Antibody substitutions against a Sel1 repeat protein

The target is a Sel1 repeat family protein from Plectus sambesii: MYGMGKGVPQSDEEAVKWSRKAAEQGYAEAQFIMGMMYQEGKGVPQSDEEAVKWYKKAAGQGLAEAQANLGVMYQNGQGVPRSDEEAVKWYKKAAGQGLAEAQAYLALINMEKPGDQ

The starting antibody Fv, with its heavy chain (HC) and light chain (LC) each numbered sequentially: VH: EVQLVESGGALVQPGRSLRLSCAASGFTFSNYIMHWVRQAPGKGLEWVSGILGSGITIGYADSVKGRFTISRDNAKNSLYLQVNSLRAEDTALYYCVKTELERDSSGIVFAYLDYWGQGTLVTVSS VL: DIVMTQFPLSLPVTPGEPASISCRSSQSVLFSSGNTYLDWYLQKPGQSPQLLIYLVSNRFSGVPDRFSGSGSGTDFTLKISRVEAEDVGVYYCMQSYKGYTFGQGTRLEIK

The two are predicted to dock like this:
Amino acid sequence: MYGMGKGVPQSDEEAVKWSRKAAEQGYAEAQFIMGMMYQEGKGVPQSDEEAVKWYKKAAGQGLAEAQANLGVMYQNGQGVPRSDEEAVKWYKKAAGQGLAEAQAYLALINMEKPGDQ
Amino acid sequence: EVQLVESGGALVQPGRSLRLSCAASGFTFSNYIMHWVRQAPGKGLEWVSGILGSGITIGYADSVKGRFTISRDNAKNSLYLQVNSLRAEDTALYYCVKTELERDSSGIVFAYLDYWGQGTLVTVSS
Amino acid sequence: DIVMTQFPLSLPVTPGEPASISCRSSQSVLFSSGNTYLDWYLQKPGQSPQLLIYLVSNRFSGVPDRFSGSGSGTDFTLKISRVEAEDVGVYYCMQSYKGYTFGQGTRLEIK
Repeated sequence: MYGMGKGVPQSDEEAVKWSRKAAEQGYAEAQFIMGMMYQEGKGVPQSDEEAVKWYKKAAGQGLAEAQANLGVMYQNGQGVPRSDEEAVKWYKKAAGQGLAEAQAYLALINMEKPGDQ
Repeated sequence: EVQLVESGGALVQPGRSLRLSCAASGFTFSNYIMHWVRQAPGKGLEWVSGILGSGITIGYADSVKGRFTISRDNAKNSLYLQVNSLRAEDTALYYCVKTELERDSSGIVFAYLDYWGQGTLVTVSS
Repeated sequence: DIVMTQFPLSLPVTPGEPASISCRSSQSVLFSSGNTYLDWYLQKPGQSPQLLIYLVSNRFSGVPDRFSGSGSGTDFTLKISRVEAEDVGVYYCMQSYKGYTFGQGTRLEIK
């Protein structure tokens, strides 16, 4: 975790406090962590809508992991209306940064999308 | 059975160019991510570049950016690497590598490099 | 780039004895999906590399069960419960979480 060498949080609530401060200051990895905590309901009430808000901030700053997770949210319609077009857009950005799971999602979308479907 | 057969390696002078080829069979080539990985004599493995089934390039190692171009021809089941402005440090055995794609029981997608060719040798010597 | 560091670099083993190879990544290779992108390859003398283990602990098809992988975070281990003569070669760990990087290799030899 970025910037957390000493004073490791002992609970999810403490982790959220640390991450929120950094995320509000614009640190992309902290914004990504806030997205994950909302998506899983760790230290905050679960909310796909809040997760997407935070993922969009981190993804907009170019964080590949957030771009991939935002792609998943669009592909599944979690916190946003389902959109394969938006999912592919974000997966391409993450894959272009070398993220192998995003590359795999793009490859699989092509396999599952024959021309007559 | 998956087969990957590389060709086009040669002994060349620094600054020259080569086109490496890989003929693929035994799988639906256009569905799979393909890579080039190289190995200098007596040394370890170095990823060079990769390309999606659609033809979208995944990227290049920093050591080859601007000099190497990956491409594929899905109608010919062939992967290519254009290697320009060759340097002594590009001397290596160049492997063609296939990626497998899987979805687990929860629907989560993952990938791994499952098959490697025998390689084609590029030697850059003055 | 994510740097992969292997230890030891040279591993002489008596046939029938266990072997253990360590791999450390410079940062986490765990994706939010739960997949940890750490794979192991064997390059036997005169051959191209072959996949042994993918995603930390999954044996690839045809790999004997004397090979096992484990680890978490940034520390990973490949174990061979009883080394056989056919296991000689260079073992590489590789991360594919972000980019593709290999460890330096561990040469396993029969002494």

All structures and binding outcomes here are a computer model's predictions, not measurements.

Trial 1. LC S32T gives a predicted loss against the starting design, which serves as the reference until a substitution improves on it. LC Ser32, in CDR-L1, hydrogen-bonds to target Asn69. Threonine keeps the hydroxyl but adds a methyl group, which may crowd the site or turn the hydroxyl away. The variant cannot be placed reliably on the target, so the fate of the bond is unknown.

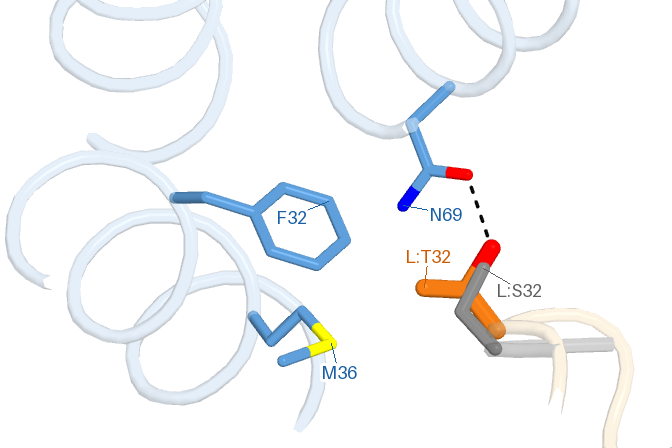
LC S32T beside target Phe32, Met36 and Asn69, with the old side chain in gray, the new one in orange and target residues in blue. The close-ups each come from a single predicted structure, whose polar contacts are dashed; a bond that most other predictions lack is treated as absent in the text.

Trial 2. With LC F31L, the result is a predicted loss. The ring of LC Phe31, also in CDR-L1, rests against target Glu65, Ala68, Leu99 and Glu101. Leucine is hydrophobic too, but smaller and branched, and probably cannot cover this patch as a flat ring does. Its own contacts remain uncertain.

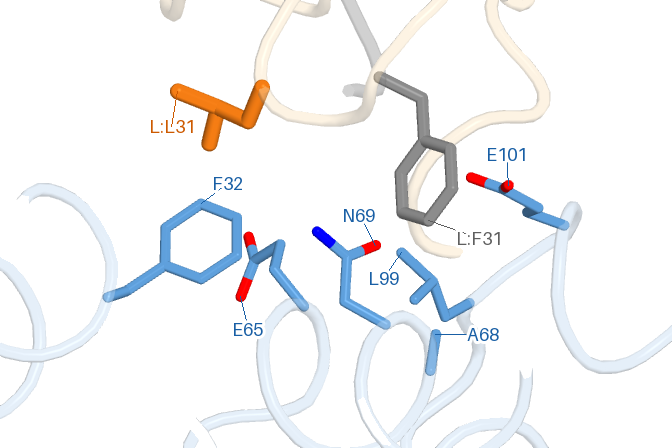
LC F31L among target Phe32, Glu65, Ala68, Asn69, Leu99 and Glu101.

Trial 3. HC I56K leads to a predicted loss. HC Ile56, in CDR-H2, only grazes target Lys92. The substitution would bring a second positive charge near that lysine, making repulsion a plausible cause, although there is no dependable structure of the variant to confirm it.

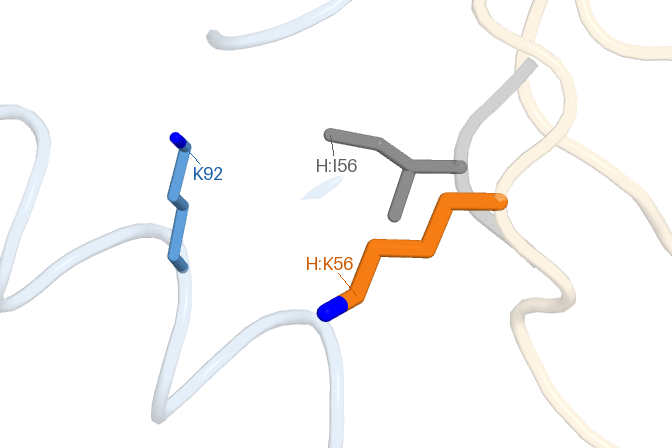
HC I56K with target Lys92.

Trial 4. HC L52F produces a large predicted loss. HC Leu52 lies in CDR-H2 against Gln103 and Leu106 of a target helix. Phenylalanine preserves the nonpolar character while adding a bulky, rigid ring. No clear binding arrangement emerges for the variant, and a reasonable inference is that the space against the helix is too tight for the ring.

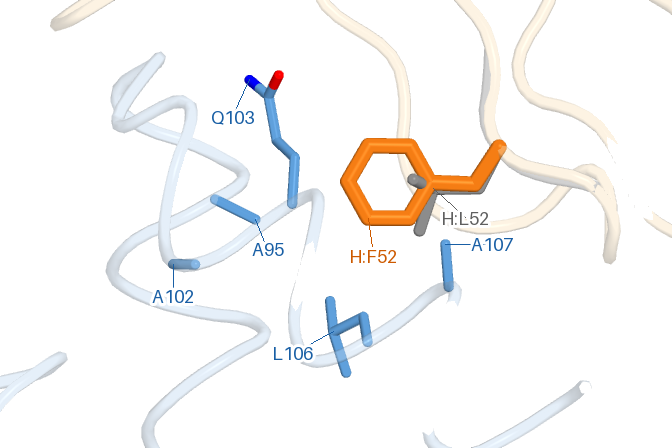
HC L52F, with the variant laid onto the reference pose, near target Ala95, Ala102, Gln103, Leu106 and Ala107.

Trial 5. For LC S32D, the predicted loss is large. Aspartate replaces the hydroxyl that bonds to target Asn69 with a carboxylate, which cannot donate a hydrogen bond. It also puts negative charge on a loop that meets target Glu65 and Glu101. The new geometry is unresolved, but together with the threonine result this suggests a site suited to a small, neutral side chain.

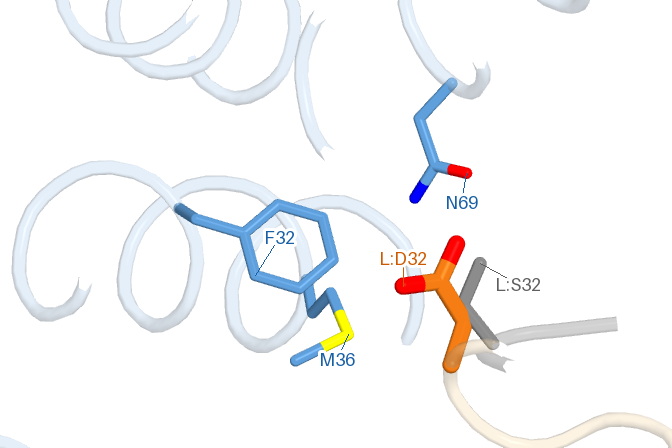
LC S32D, superimposed on the reference pose, with target Phe32, Met36 and Asn69.

Trial 6. HC V109H registers a predicted loss. In CDR-H3, HC Val109 fits against a hydrophobic patch formed by target Ala104, Tyr105 and Leu108. Histidine is larger and more polar, and may be a poor match in both shape and chemistry. Where its ring would settle is unclear.

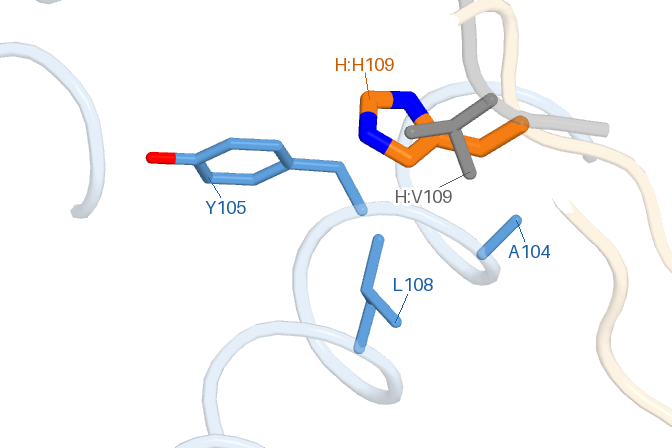
HC V109H with target Ala104, Tyr105 and Leu108.

Trial 7. HC L101M leaves predicted binding about the same. HC Leu101, in CDR-H3, contacts target Ala104 and Ala107, and methionine touches the same residues. These small alanines appear to accept either a branched or a linear hydrophobic partner of this size. The reference keeps leucine.

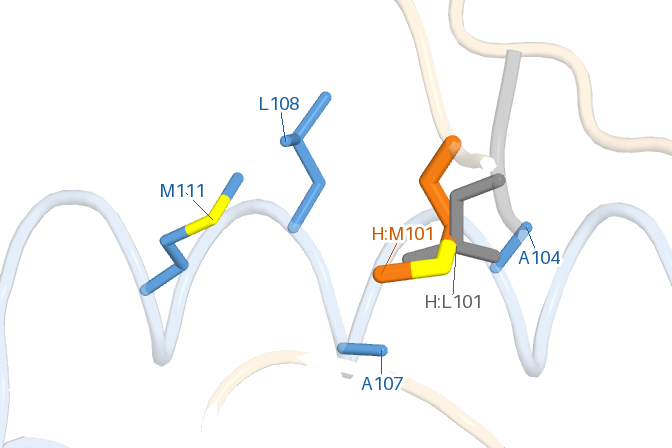
HC L101M near target Ala104, Ala107, Leu108 and Met111.

Trial 8. HC R103K yields a predicted gain, and the variant becomes the reference. HC Arg103, in CDR-H3, forms a salt bridge with target Glu112, whereas lysine keeps the positive charge but scarcely reaches the glutamate. These contacts do not explain the improvement. They do suggest that a salt bridge seen in a model need not be essential.

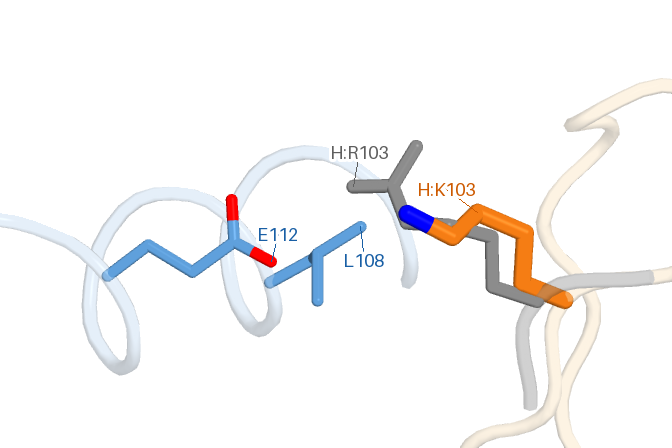
HC R103K with target Leu108 and Glu112.

Trial 9. LC G99L brings a large predicted loss. LC Gly99, in CDR-L3, makes a hydrogen bond from its own backbone to that of target Gly98. Glycine permits close approach and backbone angles that other residues adopt poorly. Leucine may obstruct that approach or distort the loop, though the modelled complex is too uncertain to tell which.

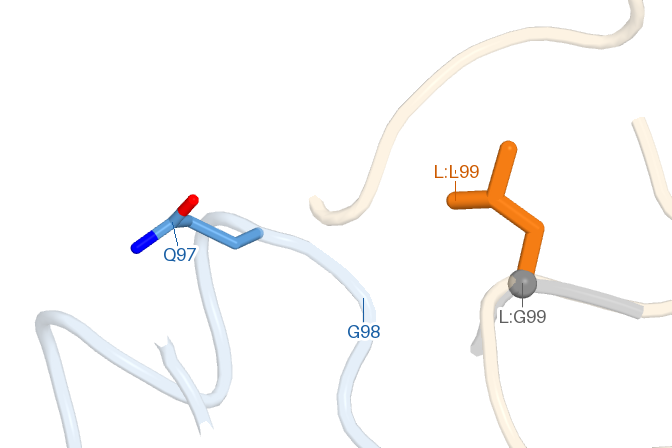
LC G99L beside target Gln97 and Gly98.

Trial 10. HC I56D gives a predicted gain and is carried forward. In the current reference, HC Ile56 lies against target Lys92, while aspartate makes only marginal contact and forms no salt bridge. Longer-range attraction between opposite charges could account for the result, and would also fit the predicted loss with lysine at this position.

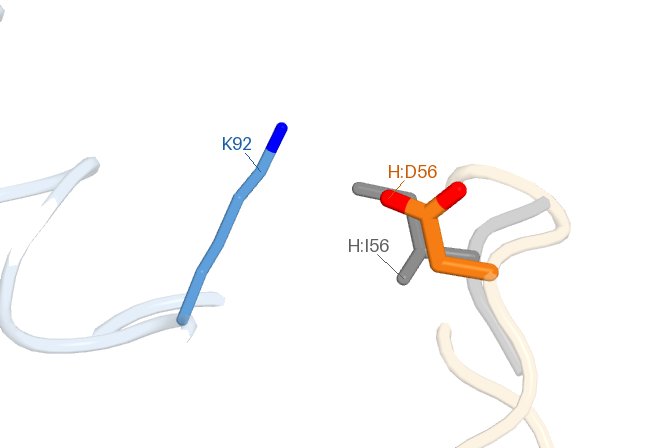
HC I56D with target Lys92.

Trial 11. LC F31N incurs a large predicted loss. It removes the ring that spans target Glu65, Ala68, Leu99 and Glu101, and leaves the model without a trustworthy binding mode. Since the small, polar asparagine costs more than leucine does in trial 2, both hydrophobicity and the breadth of the aromatic face seem to matter.

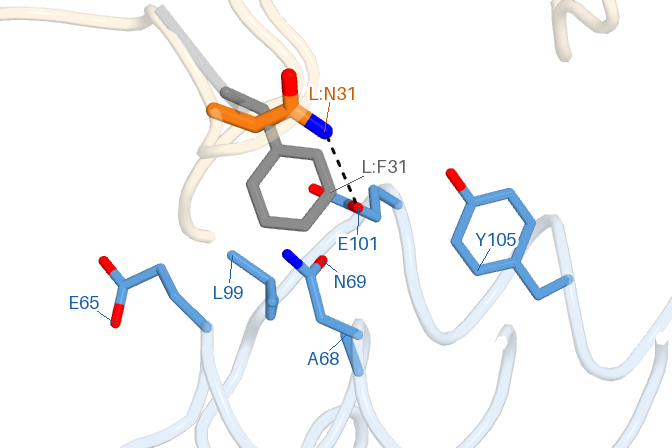
LC F31N among target Glu65, Ala68, Asn69, Leu99, Glu101 and Tyr105.

Trial 12. HC V109P enters the reference with a predicted gain. Just before the substitution, HC Val109 contacts target Ala104 and Tyr105; proline keeps these and recovers the contact with target Leu108 seen in the starting design. Elsewhere, HC Tyr32 now meets target Met111 and HC Ile108 meets target Glu101, while LC Asn35 gives up its hydrogen bond to that glutamate. The compact, nonpolar ring may suit the patch better than histidine and also hold CDR-H3 in a favorable shape, although the separate effects of these shifts are unknown.

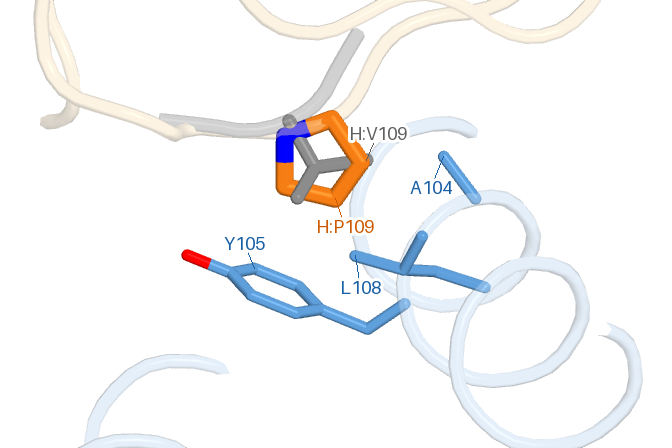
HC V109P with target Ala104, Tyr105 and Leu108.

Trial 13. HC S106R makes no appreciable difference to the prediction. Although the position lies in CDR-H3, neither serine nor arginine keeps a lasting contact with the target. The added length and charge apparently find no partner, and serine stays.

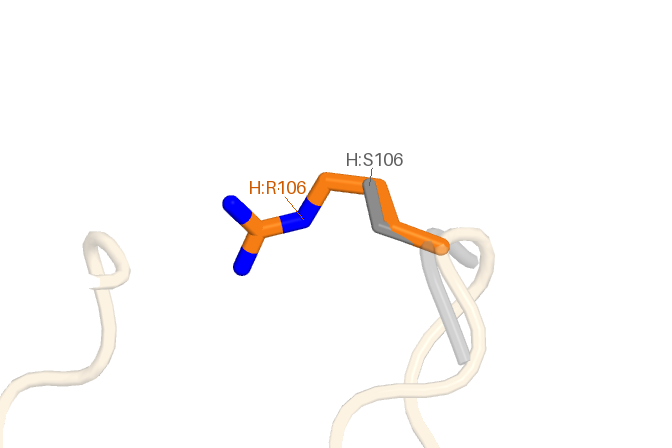
HC S106R, with no target residue close enough to be drawn.

Trial 14. After HC N31S, predicted binding is essentially unchanged. HC Asn31, in CDR-H1, leans on target Met111, and the shorter serine does likewise. The contact therefore seems not to depend on the amide group. Asparagine remains in the reference.

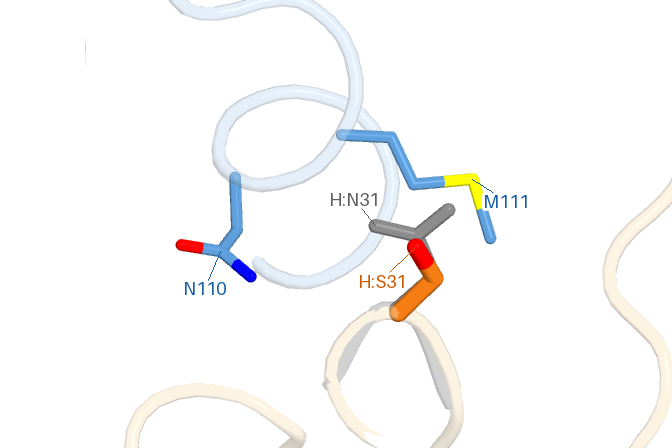
HC N31S near target Asn110 and Met111.

Trial 15. HC I108L results in a predicted loss. HC Ile108, next to the new proline in CDR-H3, sits against target Glu101. Leucine loses this contact and merely brushes target Tyr105. The two side chains are isomers, so shape is the likely cause: branching close to the backbone may put isoleucine's bulk where the target can meet it.

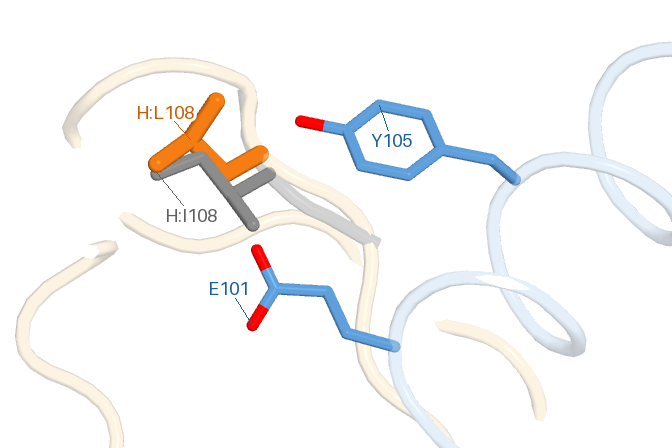
HC I108L with target Glu101 and Tyr105.

Trial 16. HC Y112F is roughly neutral in the prediction. HC Tyr112, in CDR-H3, has no persistent contact with the target, and phenylalanine gains none. The hydroxyl appears to contribute little to recognition, and the reference retains tyrosine.

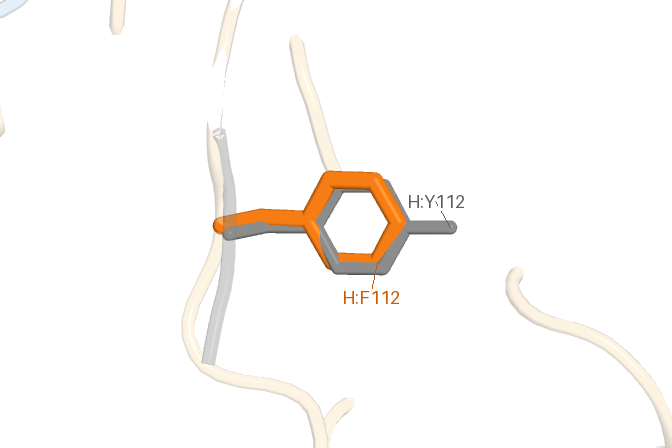
HC Y112F, with no target residue near enough to appear.

Trial 17. HC I58F comes out about level with the reference in predicted binding. At this CDR-H2 position, both isoleucine and phenylalanine rest on target Gln103. The variant also gains a salt bridge elsewhere, between LC Lys98 and target Glu65, without evident net benefit. The site seems to have more room for a ring than HC position 52, but the substitution is not kept.

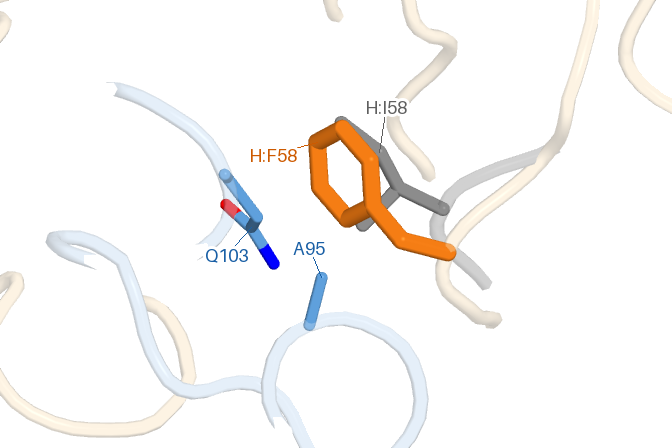
HC I58F beside target Ala95 and Gln103.

The best design carries HC I56D+R103K+V109P and shows a large predicted gain over the start, with a confidently modelled interface: VH: EVQLVESGGALVQPGRSLRLSCAASGFTFSNYIMHWVRQAPGKGLEWVSGILGSGDTIGYADSVKGRFTISRDNAKNSLYLQVNSLRAEDTALYYCVKTELEKDSSGIPFAYLDYWGQGTLVTVSS VL: DIVMTQFPLSLPVTPGEPASISCRSSQSVLFSSGNTYLDWYLQKPGQSPQLLIYLVSNRFSGVPDRFSGSGSGTDFTLKISRVEAEDVGVYYCMQSYKGYTFGQGTRLEIK

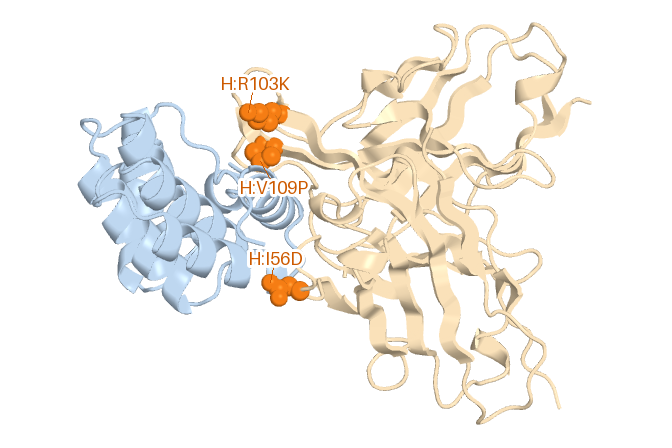
The whole final complex, with the target in pale blue, the binder in pale orange and the side chains that differ from the start as orange spheres.

Against this target, the predictions favor keeping the light chain's existing fit. LC Phe31 supplies a broad aromatic face for target Glu65, Ala68, Leu99 and Glu101. LC Ser32 offers a small, neutral hydroxyl to target Asn69, and LC Gly99 bonds to the backbone of target Gly98. Further hydrogen bonds join LC Ser33 and Tyr37 to target Glu101, LC Tyr97 to target Glu65 and Ala100, and LC Tyr100 to target Gln103, although no trial tests these positions.

On the heavy chain, the predictions favor closely fitted aliphatic side chains along the target helix: Leu52 against target Leu106, Ile108 against target Glu101, and Pro109 against target Ala104, Tyr105 and Leu108. Leucine or methionine serves at HC 101. Aspartate is preferred at HC 56, near target Lys92, and lysine is preferred to arginine at HC 103, where it lies against target Leu108 in the final model. The substitutions tried at HC 31, 58, 106 and 112 make little difference.

The predicted liabilities are a smaller, nonaromatic residue at LC 31, branching or negative charge at LC 32, added bulk at LC 99 or HC 52, positive charge at HC 56, leucine at HC 108 and a polar ring at HC 109.